Redesigning a helical binder for Cmr5, one mutation at a time

The target is Cmr5, a CRISPR type III-B/RAMP module-associated protein from Campylobacterota. The sequence used here may be one domain of it.

Target sequence: MSKQIDTYIPLAIKAIEALNIANNDGEVAKQFNGYIASFGASMRQAGLLATVLFYANANSKAEKEREKVVTAIEKIIGCSIINNNRVEKSTRAKVENAAVALKLAIRTYKLV

The binder is an 86-residue minibinder, and mutations are tried on it in turn, each on the best version so far, called the working design.

Starting design: SSEEERLDEKLKEIDEEFNREAELALKAKDPLAEYREAEARLFFKYVAELKEIFPGISEEEIILKVLNIAVKVRVEFHRKYKEQNQ

Modelled complex:
């Protein structure tokens, strides 16, 4: 678990850059940090499938920021989270570790 | 089936709760932020609860039915918000 998290941290930083989650001054919105924390909590409360489907159902600007959490995790793990309306057991573990790595990577940025 | 009827009764209660929270949010200082947080809280709460109450109903069906309610109320909330700010 911690070993995979360590390998994911550099990938999380690349995802943050690729998705413009940090602005040009290297700052990340506090709201986005909140979405990452809420993603992990929601997974534990209602499961991964529910969390991904809710986050990916974005139809406003703020909701599109939630969608970036899903996109970042997919970039980190190198595959889609949901395939054929299912989440594979091995994917669940990768997503959990990627979410932790993303949370840790965000800590290297100034929160605004 | 009677299980589906019980689910429909629960979904009606859930729909009412989403609408109640949407109406409260319209009166808040920041209605968009208020409802965004309330919607997420209700969605995950009810998905978790329904999975416990109805273990014989698939996770996918439960999620999609609660999501349909959430999206419907969200669309109506945004419509009312736009009217309120014109």
């Amino acid at each position: 678990m911690s070993k995979q998290i360590d390998t994911y941290i550099p990938l999380a930083i690349k995802a943050i850059e690729a998705l413009n989650i940090a602005n040009n001054d290297g700052e990340v919105a506090k709201q986005f940090n909140g979405y990452i924390a809420s993603f992990g909590a929601s997974m534990r409360q209602a499961g991964l499938l529910a969390t991904v489907l809710f986050y990916a159902n974005a139809n406003s600007k703020a909701e599109k920021e939630r969608e970036k959490v899903v996109t970042a995790i997919e970039k980190i793990i190198g595959c889609s989270i949901i395939n054929n309306n299912r989440v594979e057991k091995s994917t669940r573990a990768k997503v959990e570790n990627a979410a932790v790595a993303l949370k840790l990577a965000i800590r290297t940025y100034k929160l605004v | 089936s009677s299980e589906e009827e019980r689910l429909d009764e629960k979904l009606k209660e859930i729909d009412e709760e989403f609408n109640r929270e949407a109406e409260l949010a319209l009166k808040a200082k920041d209605p968009l932020a208020e409802y965004r947080e309330a919607e997420a809280r209700l969605f995950f709460k009810y998905v978790a609860e329904l999975k416990e109450i109805f273990p014989g109903i698939s996770e996918e069906e439960i999620i999609l039915k609660v999501l349909n309610i959430a999206v419907k109320v969200r669309v109506e909330f945004h419509r009312k918000y736009k009217e309120q700010n014109q």

Every structure and every binding outcome below is a computer prediction; nothing has been measured in a lab.

In the starting model, the binder lays two helices against the target. On helix 2, F43 and F44 meet a patch that includes the target's A50 and F54, V47 and A48 rest on A46, and the side chain of K51 hydrogen-bonds to the backbone of A46. At one end of that helix, R36 hydrogen-bonds to the target's Y35, and its backbone bonds to R66. On helix 3, I63 sits among L49, A50 and L53, L67 lies against N57, and R74 forms a salt bridge with E63 and hydrogen bonds around N57 and N59. It is a greasy centre with polar contacts around it.

The first mutation is I63W. The isoleucine sits on helix 3, in contact with the target's L49, A50 and L53. Against the working design, I63W likely loses on binding, and by a wide margin. The model gives no trustworthy placement for W63, so its contacts can't be read. Tryptophan is much larger than isoleucine, and probably too large for this spot. The starting design stays the working design.

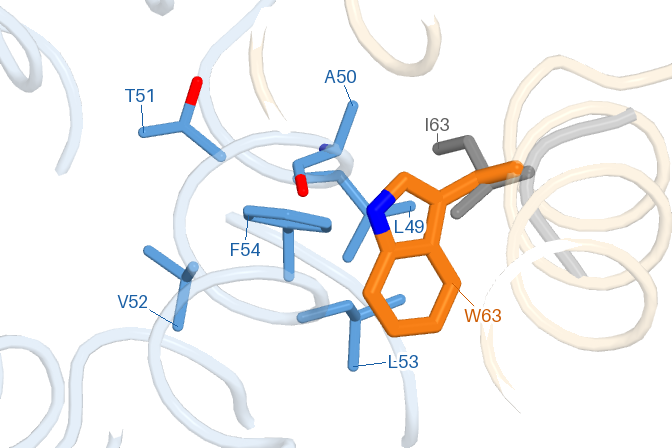
I63W, with the old side chain in gray, the new one in orange and the target's L49, A50, T51, V52, L53 and F54 in blue, laid onto the earlier design's pose. Only one of the repeated predictions is pictured each time, with dashes for its possible hydrogen bonds; the discussion ignores those that don't recur across predictions.

Next comes a double mutant, F43M+L67Y. F43 touches the target's A50 and F54 from helix 2, while L67 lies against N57 from helix 3. Status of F43M+L67Y: predicted affinity much diminished versus the working design, which is kept. Neither new side chain is placed reliably. Methionine gives up an aromatic ring and tyrosine adds bulk and a hydroxyl, but the pair can't say which change matters more.

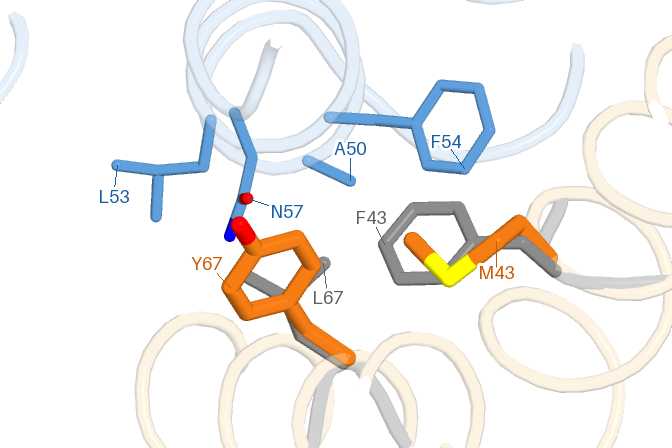
F43M and L67Y laid onto the earlier design's pose, with the target's A50, L53, F54 and N57.

R36Q+L67S also changes both helices. R36 has its hydrogen bond to the target's Y35 and a backbone bond to R66; L67 again has N57. One would expect the R36Q+L67S variant, compared with the working design, to bind the target far more weakly. Q36 now only grazes Y35, A62, E63 and R66, S67 has no lasting contact, and R74 loses its packing against E63. Both replacements are shorter, which may explain the lost contact, though the blame can't be divided. The working design is unchanged.

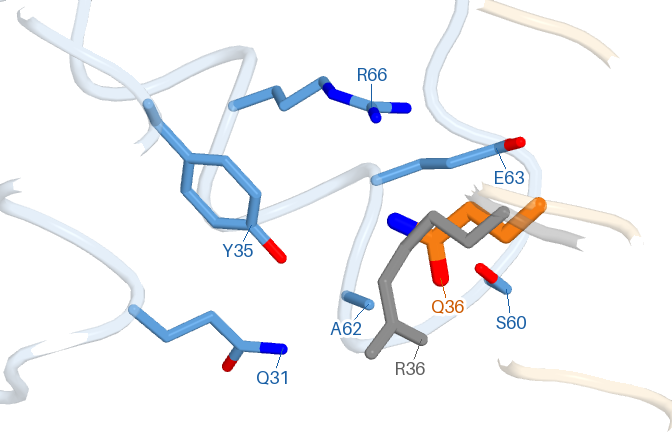
R36Q, with the target's Q31, Y35, S60, A62, E63 and R66.

In A40H+L50A, both mutations fall on helix 2. A40 is a small residue against the target's F54, and L50 has no steady contact with the target. For the A40H+L50A variant, the predicted strength of binding grows, so it becomes the working design. H40 keeps F54 and adds a hydrogen bond to S42, while A50 of the binder still touches nothing on the target. Elsewhere, R74 now packs on N59 and comes near R66, a like charge; R36 loses its bond to Y35, and F44 its contact with A46. The histidine's added reach and polarity may be what helps, but L50A was never tested apart from it.

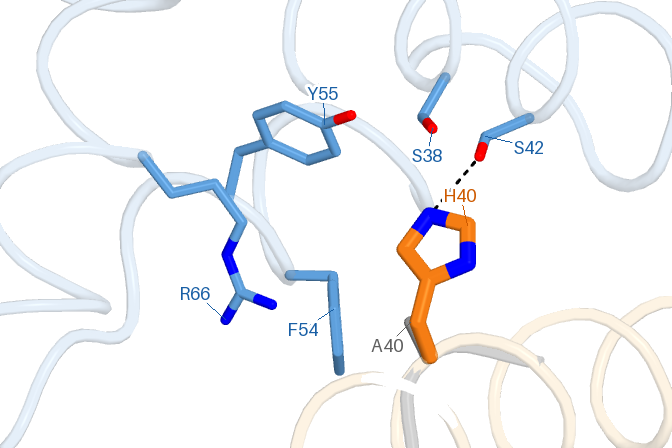
A40H, with the target's S38, S42, F54, Y55 and R66.

F44S goes to the middle of helix 2. In the new working design, F44 covers the target's S42, Q45, A50, T51 and F54. The F44S variant looks like a worse binder than the working design, which is retained. S44 hydrogen-bonds to S42 and rests on it, but reaches none of the other four. H40 picks up S38, S42 and Y55, apparently without making up the difference. The likely reason is the loss of a large greasy surface, which one small polar bond doesn't replace.

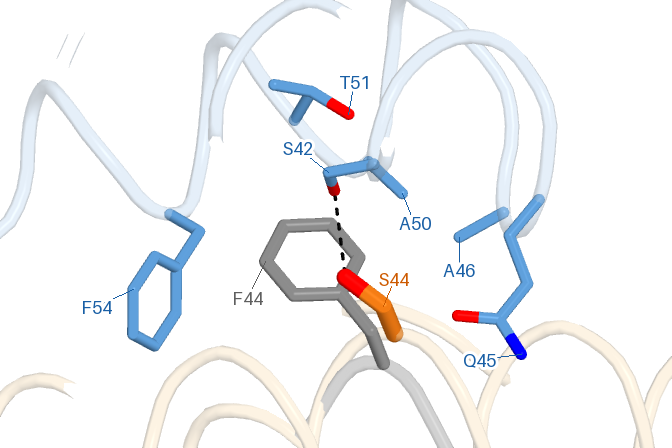
F44S, with the target's S42, Q45, A46, A50, T51 and F54.

H78Y lies far along helix 3, where the histidine makes only glancing contact with the target's S60 and E63. Against the working design, H78Y likely ties on binding, so it isn't carried forward. That is surprising from the contacts: Y78 hydrogen-bonds to both S60 and E63 and packs on S60. R36 does lose its contact with A62, which may offset some of the gain, but the contacts don't settle it.

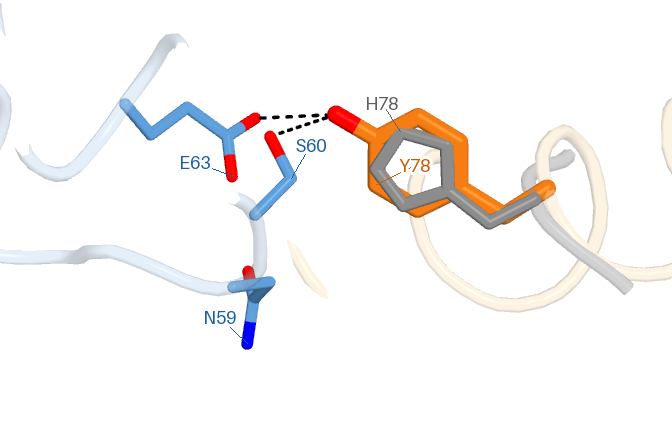
H78Y, with the target's N59, S60 and E63.

R36Y+F44M replaces two helix 2 residues. R36 now rests on the target's A62, and F44 covers S42, Q45, A50, T51 and F54. Status of R36Y+F44M: predicted affinity sharply diminished versus the working design, which stands. Y36 keeps A62 and gains a hydrogen bond to S60. M44 holds S42, Q45 and F54 and adds A46, but loses A50 and T51. Losing the aromatic ring at 44 may hurt, though Y36 could equally be at fault.

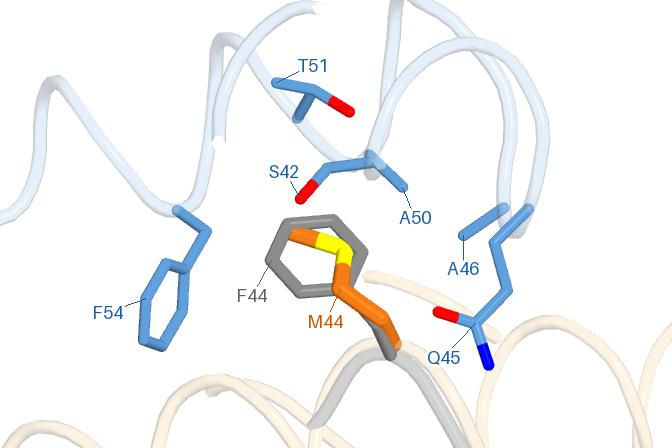
F44M, with the target's S42, Q45, A46, A50, T51 and F54.

K29E reverses a charge in a binder loop. K29 has no steady contact with the target. One would expect the K29E variant, compared with the working design, to bind the target just as tightly. E29 touches nothing either, so there is little here for the swap to change. The working design goes on as it was.

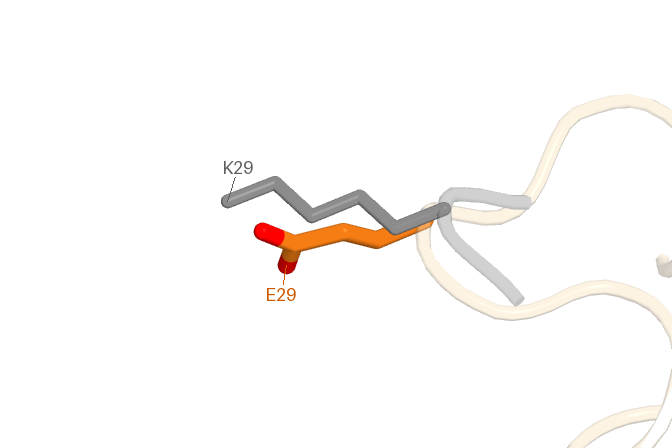
K29E, where no target residue is close enough to be drawn.

E39G+R74A removes two charged side chains. E39, on helix 2, packs on the target's F54 but sits near E63, a like charge. R74, on helix 3, has its salt bridge with E63, hydrogen bonds to N57 and N59, and a like charge nearby in R66. For the E39G+R74A variant, the predicted strength of binding shrinks greatly, and the working design holds. G39 only skims F54, and A74 has no lasting contact. H40 gains R66 and F44 gains Y55, while R36 loses A62. Alanine can't form a salt bridge or side-chain hydrogen bonds, a plausible part of the loss, but the two mutations aren't separated.

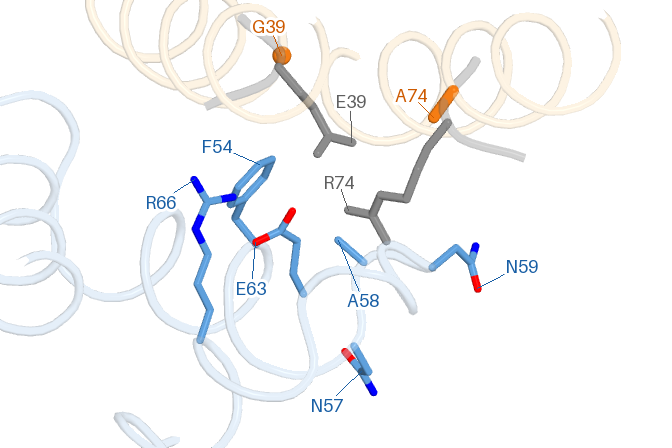
E39G and R74A, with the target's F54, N57, A58, N59, E63 and R66.

F43W swaps one aromatic residue for a larger one. F43 rests on the target's A50 and F54. The F43W variant looks like a much worse binder than the working design in the prediction, and is dropped. W43 has no dependable position in the model. The extra size is the likely problem, since the aromatic character is kept.

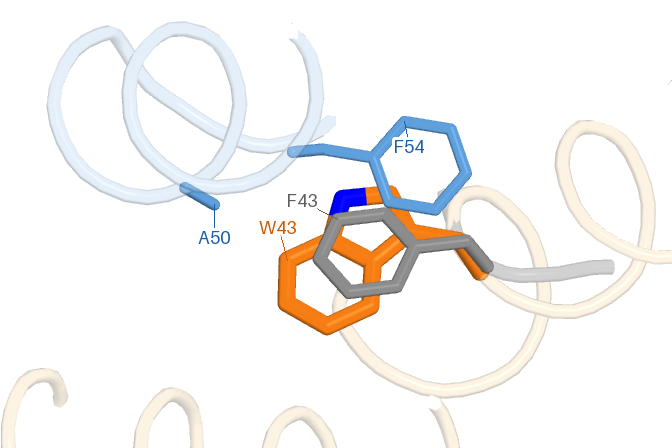
F43W, with the target's A50 and F54.

I63V returns to the isoleucine that touches the target's L49, A50 and L53, this time trimming it slightly. Against the working design, I63V likely ties on binding, so I63 remains. V63 reaches only A50, F44 gains A46, and L67 loses N57. Valine is still small and greasy, which may be why this spot tolerates it despite the thinner contact.

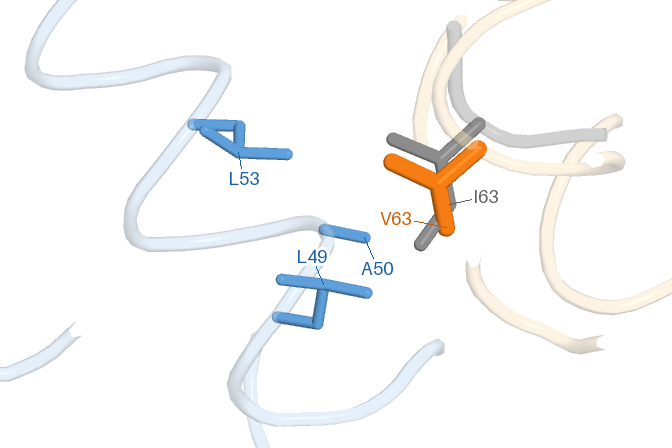
I63V, with the target's L49, A50 and L53.

E59A+L67A cuts back two helix 3 residues. E59 packs on the target's L49, and L67 now touches L53, F54 and N57. Status of E59A+L67A: predicted affinity far below that of the working design, which continues. Neither alanine is placed with confidence. Both are smaller than what they replace, so lost contact surface is a reasonable guess, with no way to tell which residue matters more.

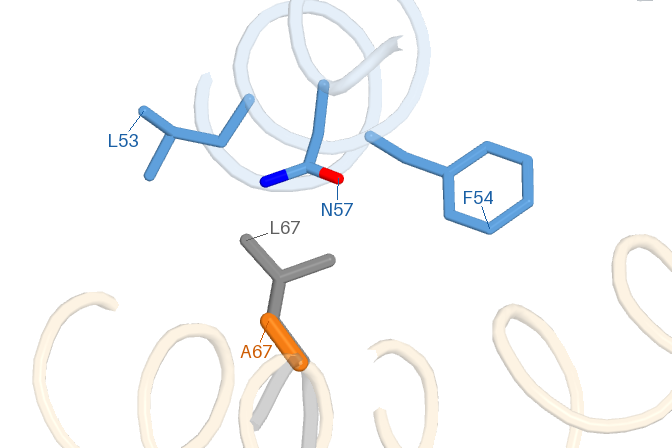
L67A laid onto the earlier design's pose, with the target's L53, F54 and N57.

F43H+E60H puts in two histidines. F43 has A50 and F54 of the target; E60, on helix 3, hydrogen-bonds to N85 and packs on it. One would expect the F43H+E60H variant, compared with the working design, to bind the target more weakly. H43 keeps F54 but not A50, and H60 keeps the packing on N85 but not the bond. H40 gains a hydrogen bond to Y55, and F44 trades Q45 for A46 and Y55. Histidine is more polar than phenylalanine, which may suit the greasy spot at 43 poorly, though E60H could contribute. The working design stays put.

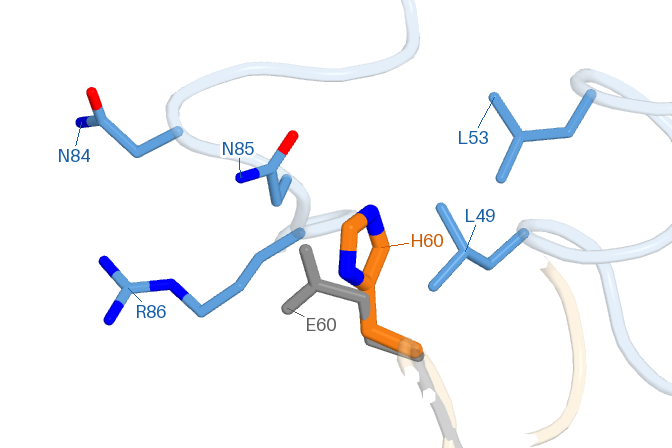
E60H, with the target's L49, L53, N84, N85 and R86.

F43E+K51Y changes F43 again, along with K51, whose side chain hydrogen-bonds to the backbone of the target's A46. For the F43E+K51Y variant, the predicted strength of binding shrinks by a large amount, and the mutant is set aside. Neither new residue has a reliable position. A negative charge against A50 and F54 is a likely fault, but the loss of the lysine may matter too.

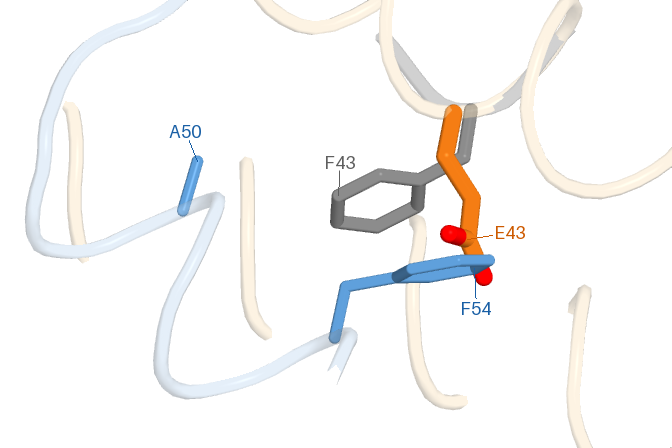
F43E laid onto the earlier design's pose, with the target's A50 and F54.

R36M swaps a charged side chain for a greasy one at the end of helix 2. In the working design, R36 packs only on the target's A62. The R36M variant looks like a better binder than the working design, by prediction, and takes its place. M36 packs on Y35, A62, E63 and R66. H40 also gains Y55, while L67 loses N57. Methionine is long, flexible and uncharged, which probably lets it cover this mixed surface more fully.

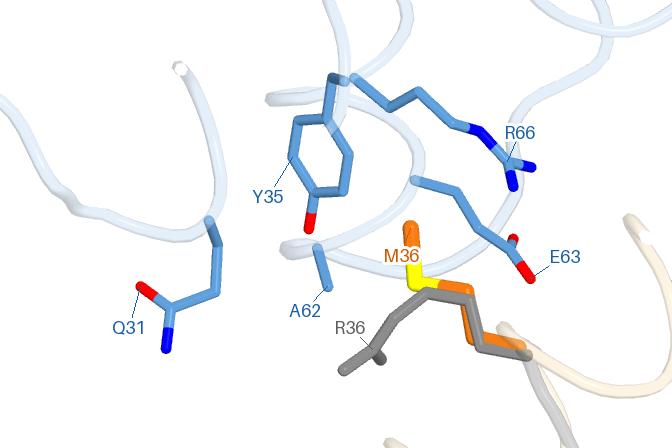
R36M, with the target's Q31, Y35, A62, E63 and R66.

R74S tests the arginine on its own. R74 has the salt bridge with the target's E63 and the hydrogen bonds to N57 and N59, with R66 close by. Against the working design, R74S likely loses on binding, and R74 is kept. S74 has no steady contact with the target. Serine is short and uncharged, so it can't replace the salt bridge, the probable reason for the drop.

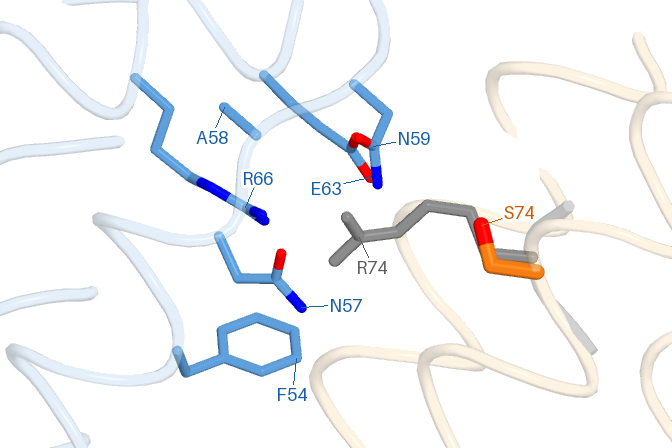
R74S, with the target's F54, N57, A58, N59, E63 and R66.

E60R reverses the charge of the residue that hydrogen-bonds to, and packs on, the target's N85. Status of E60R: predicted affinity retained from the working design, which isn't replaced. R60 still packs on N85 but loses the bond. The remaining packing may be enough, since N85 has no charge to favor one sign over the other.

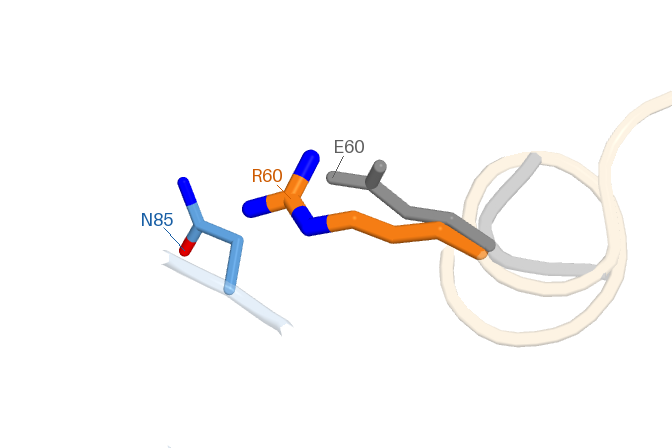
E60R, with the target's N85.

E39W+L64F adds two large aromatics. E39 packs on the target's F54 near the like charge of E63, and L64, on helix 3, only brushes L53. One would expect the E39W+L64F variant, compared with the working design, to bind the target much more weakly. W39 keeps F54, and F64 still just brushes L53. M36, however, loses Y35, A62 and R66. The bulk of W39 may disturb its neighbors, but L64F can't be cleared. The working design remains.

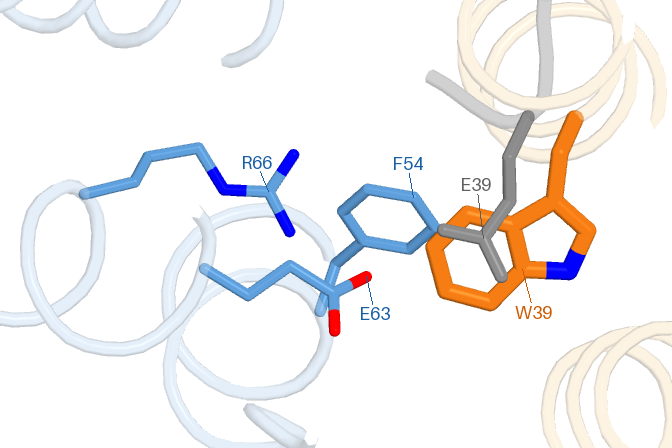
E39W, with the target's F54, E63 and R66.

E39K+F44L changes E39 again, now to the opposite charge, together with F44, which covers S42, Q45, A50, T51 and F54 of the target. For the E39K+F44L variant, the predicted strength of binding shrinks heavily, and the working design is unchanged. Neither new side chain is placed reliably. Lysine could in principle suit E63, yet any such benefit doesn't show. Leucine lacks the aromatic ring of F44, a possible cause, but the pair leaves it open.

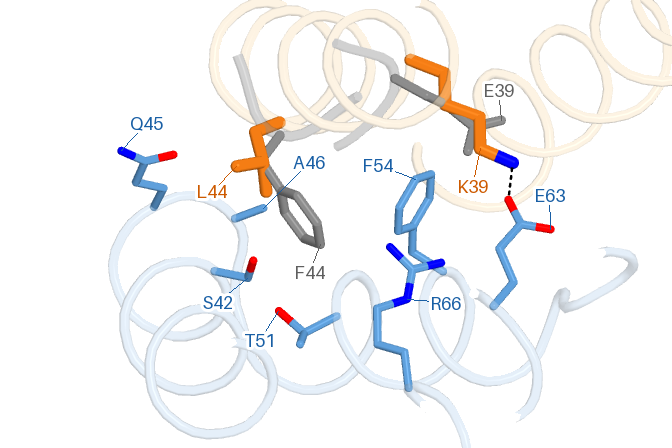
E39K and F44L, with the target's S42, Q45, A46, T51, F54, E63 and R66.

The best design overall is therefore the start plus A40H, L50A and R36M, and it is predicted to bind far better than the start.

Final design: SSEEERLDEKLKEIDEEFNREAELALKAKDPLAEYMEAEHRLFFKYVAEAKEIFPGISEEEIILKVLNIAVKVRVEFHRKYKEQNQ

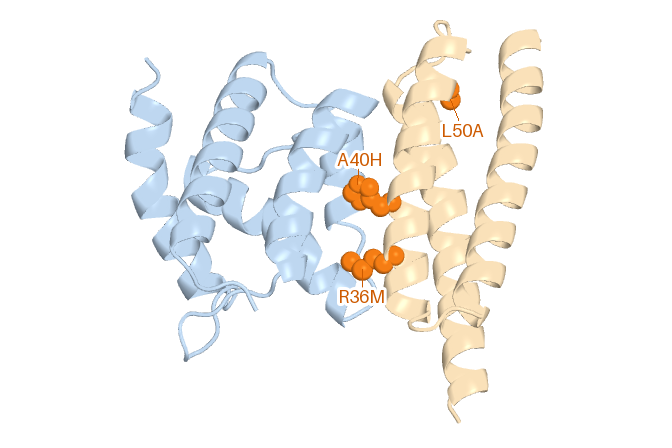
The whole final complex, with the target in pale blue, the binder in pale orange and the side chains that differ from the start as orange spheres.

What does this target want from a binder? The predictions favor a greasy, well-fitted centre. Position 43, against A50 and F54, favors phenylalanine: tryptophan alone fares far worse, and methionine, histidine and glutamate all do badly, though each came with a second mutation. Position 44 also favors phenylalanine. Serine alone is worse, and the methionine and leucine variants are far worse in pairs. Position 63 wants a modest greasy side chain, with isoleucine and valine level and tryptophan much too costly. Leucine is the safe choice at 67, but tyrosine, serine and alanine were only tried in company.

Around that centre, position 74 favors arginine, which can pair with E63 and bond near N57 and N59; serine alone loses out. Position 36 favors methionine's long, greasy reach over arginine, while glutamine and tyrosine fail only in pairs. Histidine at 40 looks useful beside S42 and F54, with the doubt that L50A came with it. Keeping E39, E59 and K51 is prudent, since every variant that changes them is predicted to be worse, but none was changed alone.

Position 60 seems more forgiving, as arginine there matches glutamate, and so do 29 and 78 in the one swap tried at each. The things to avoid are oversized side chains at 43 and 63, small polar ones at 44, and the loss of the arginine at 74. New hydrogen bonds alone are a poor guide: H78Y gains two with no predicted benefit, and F44S gains one and still loses.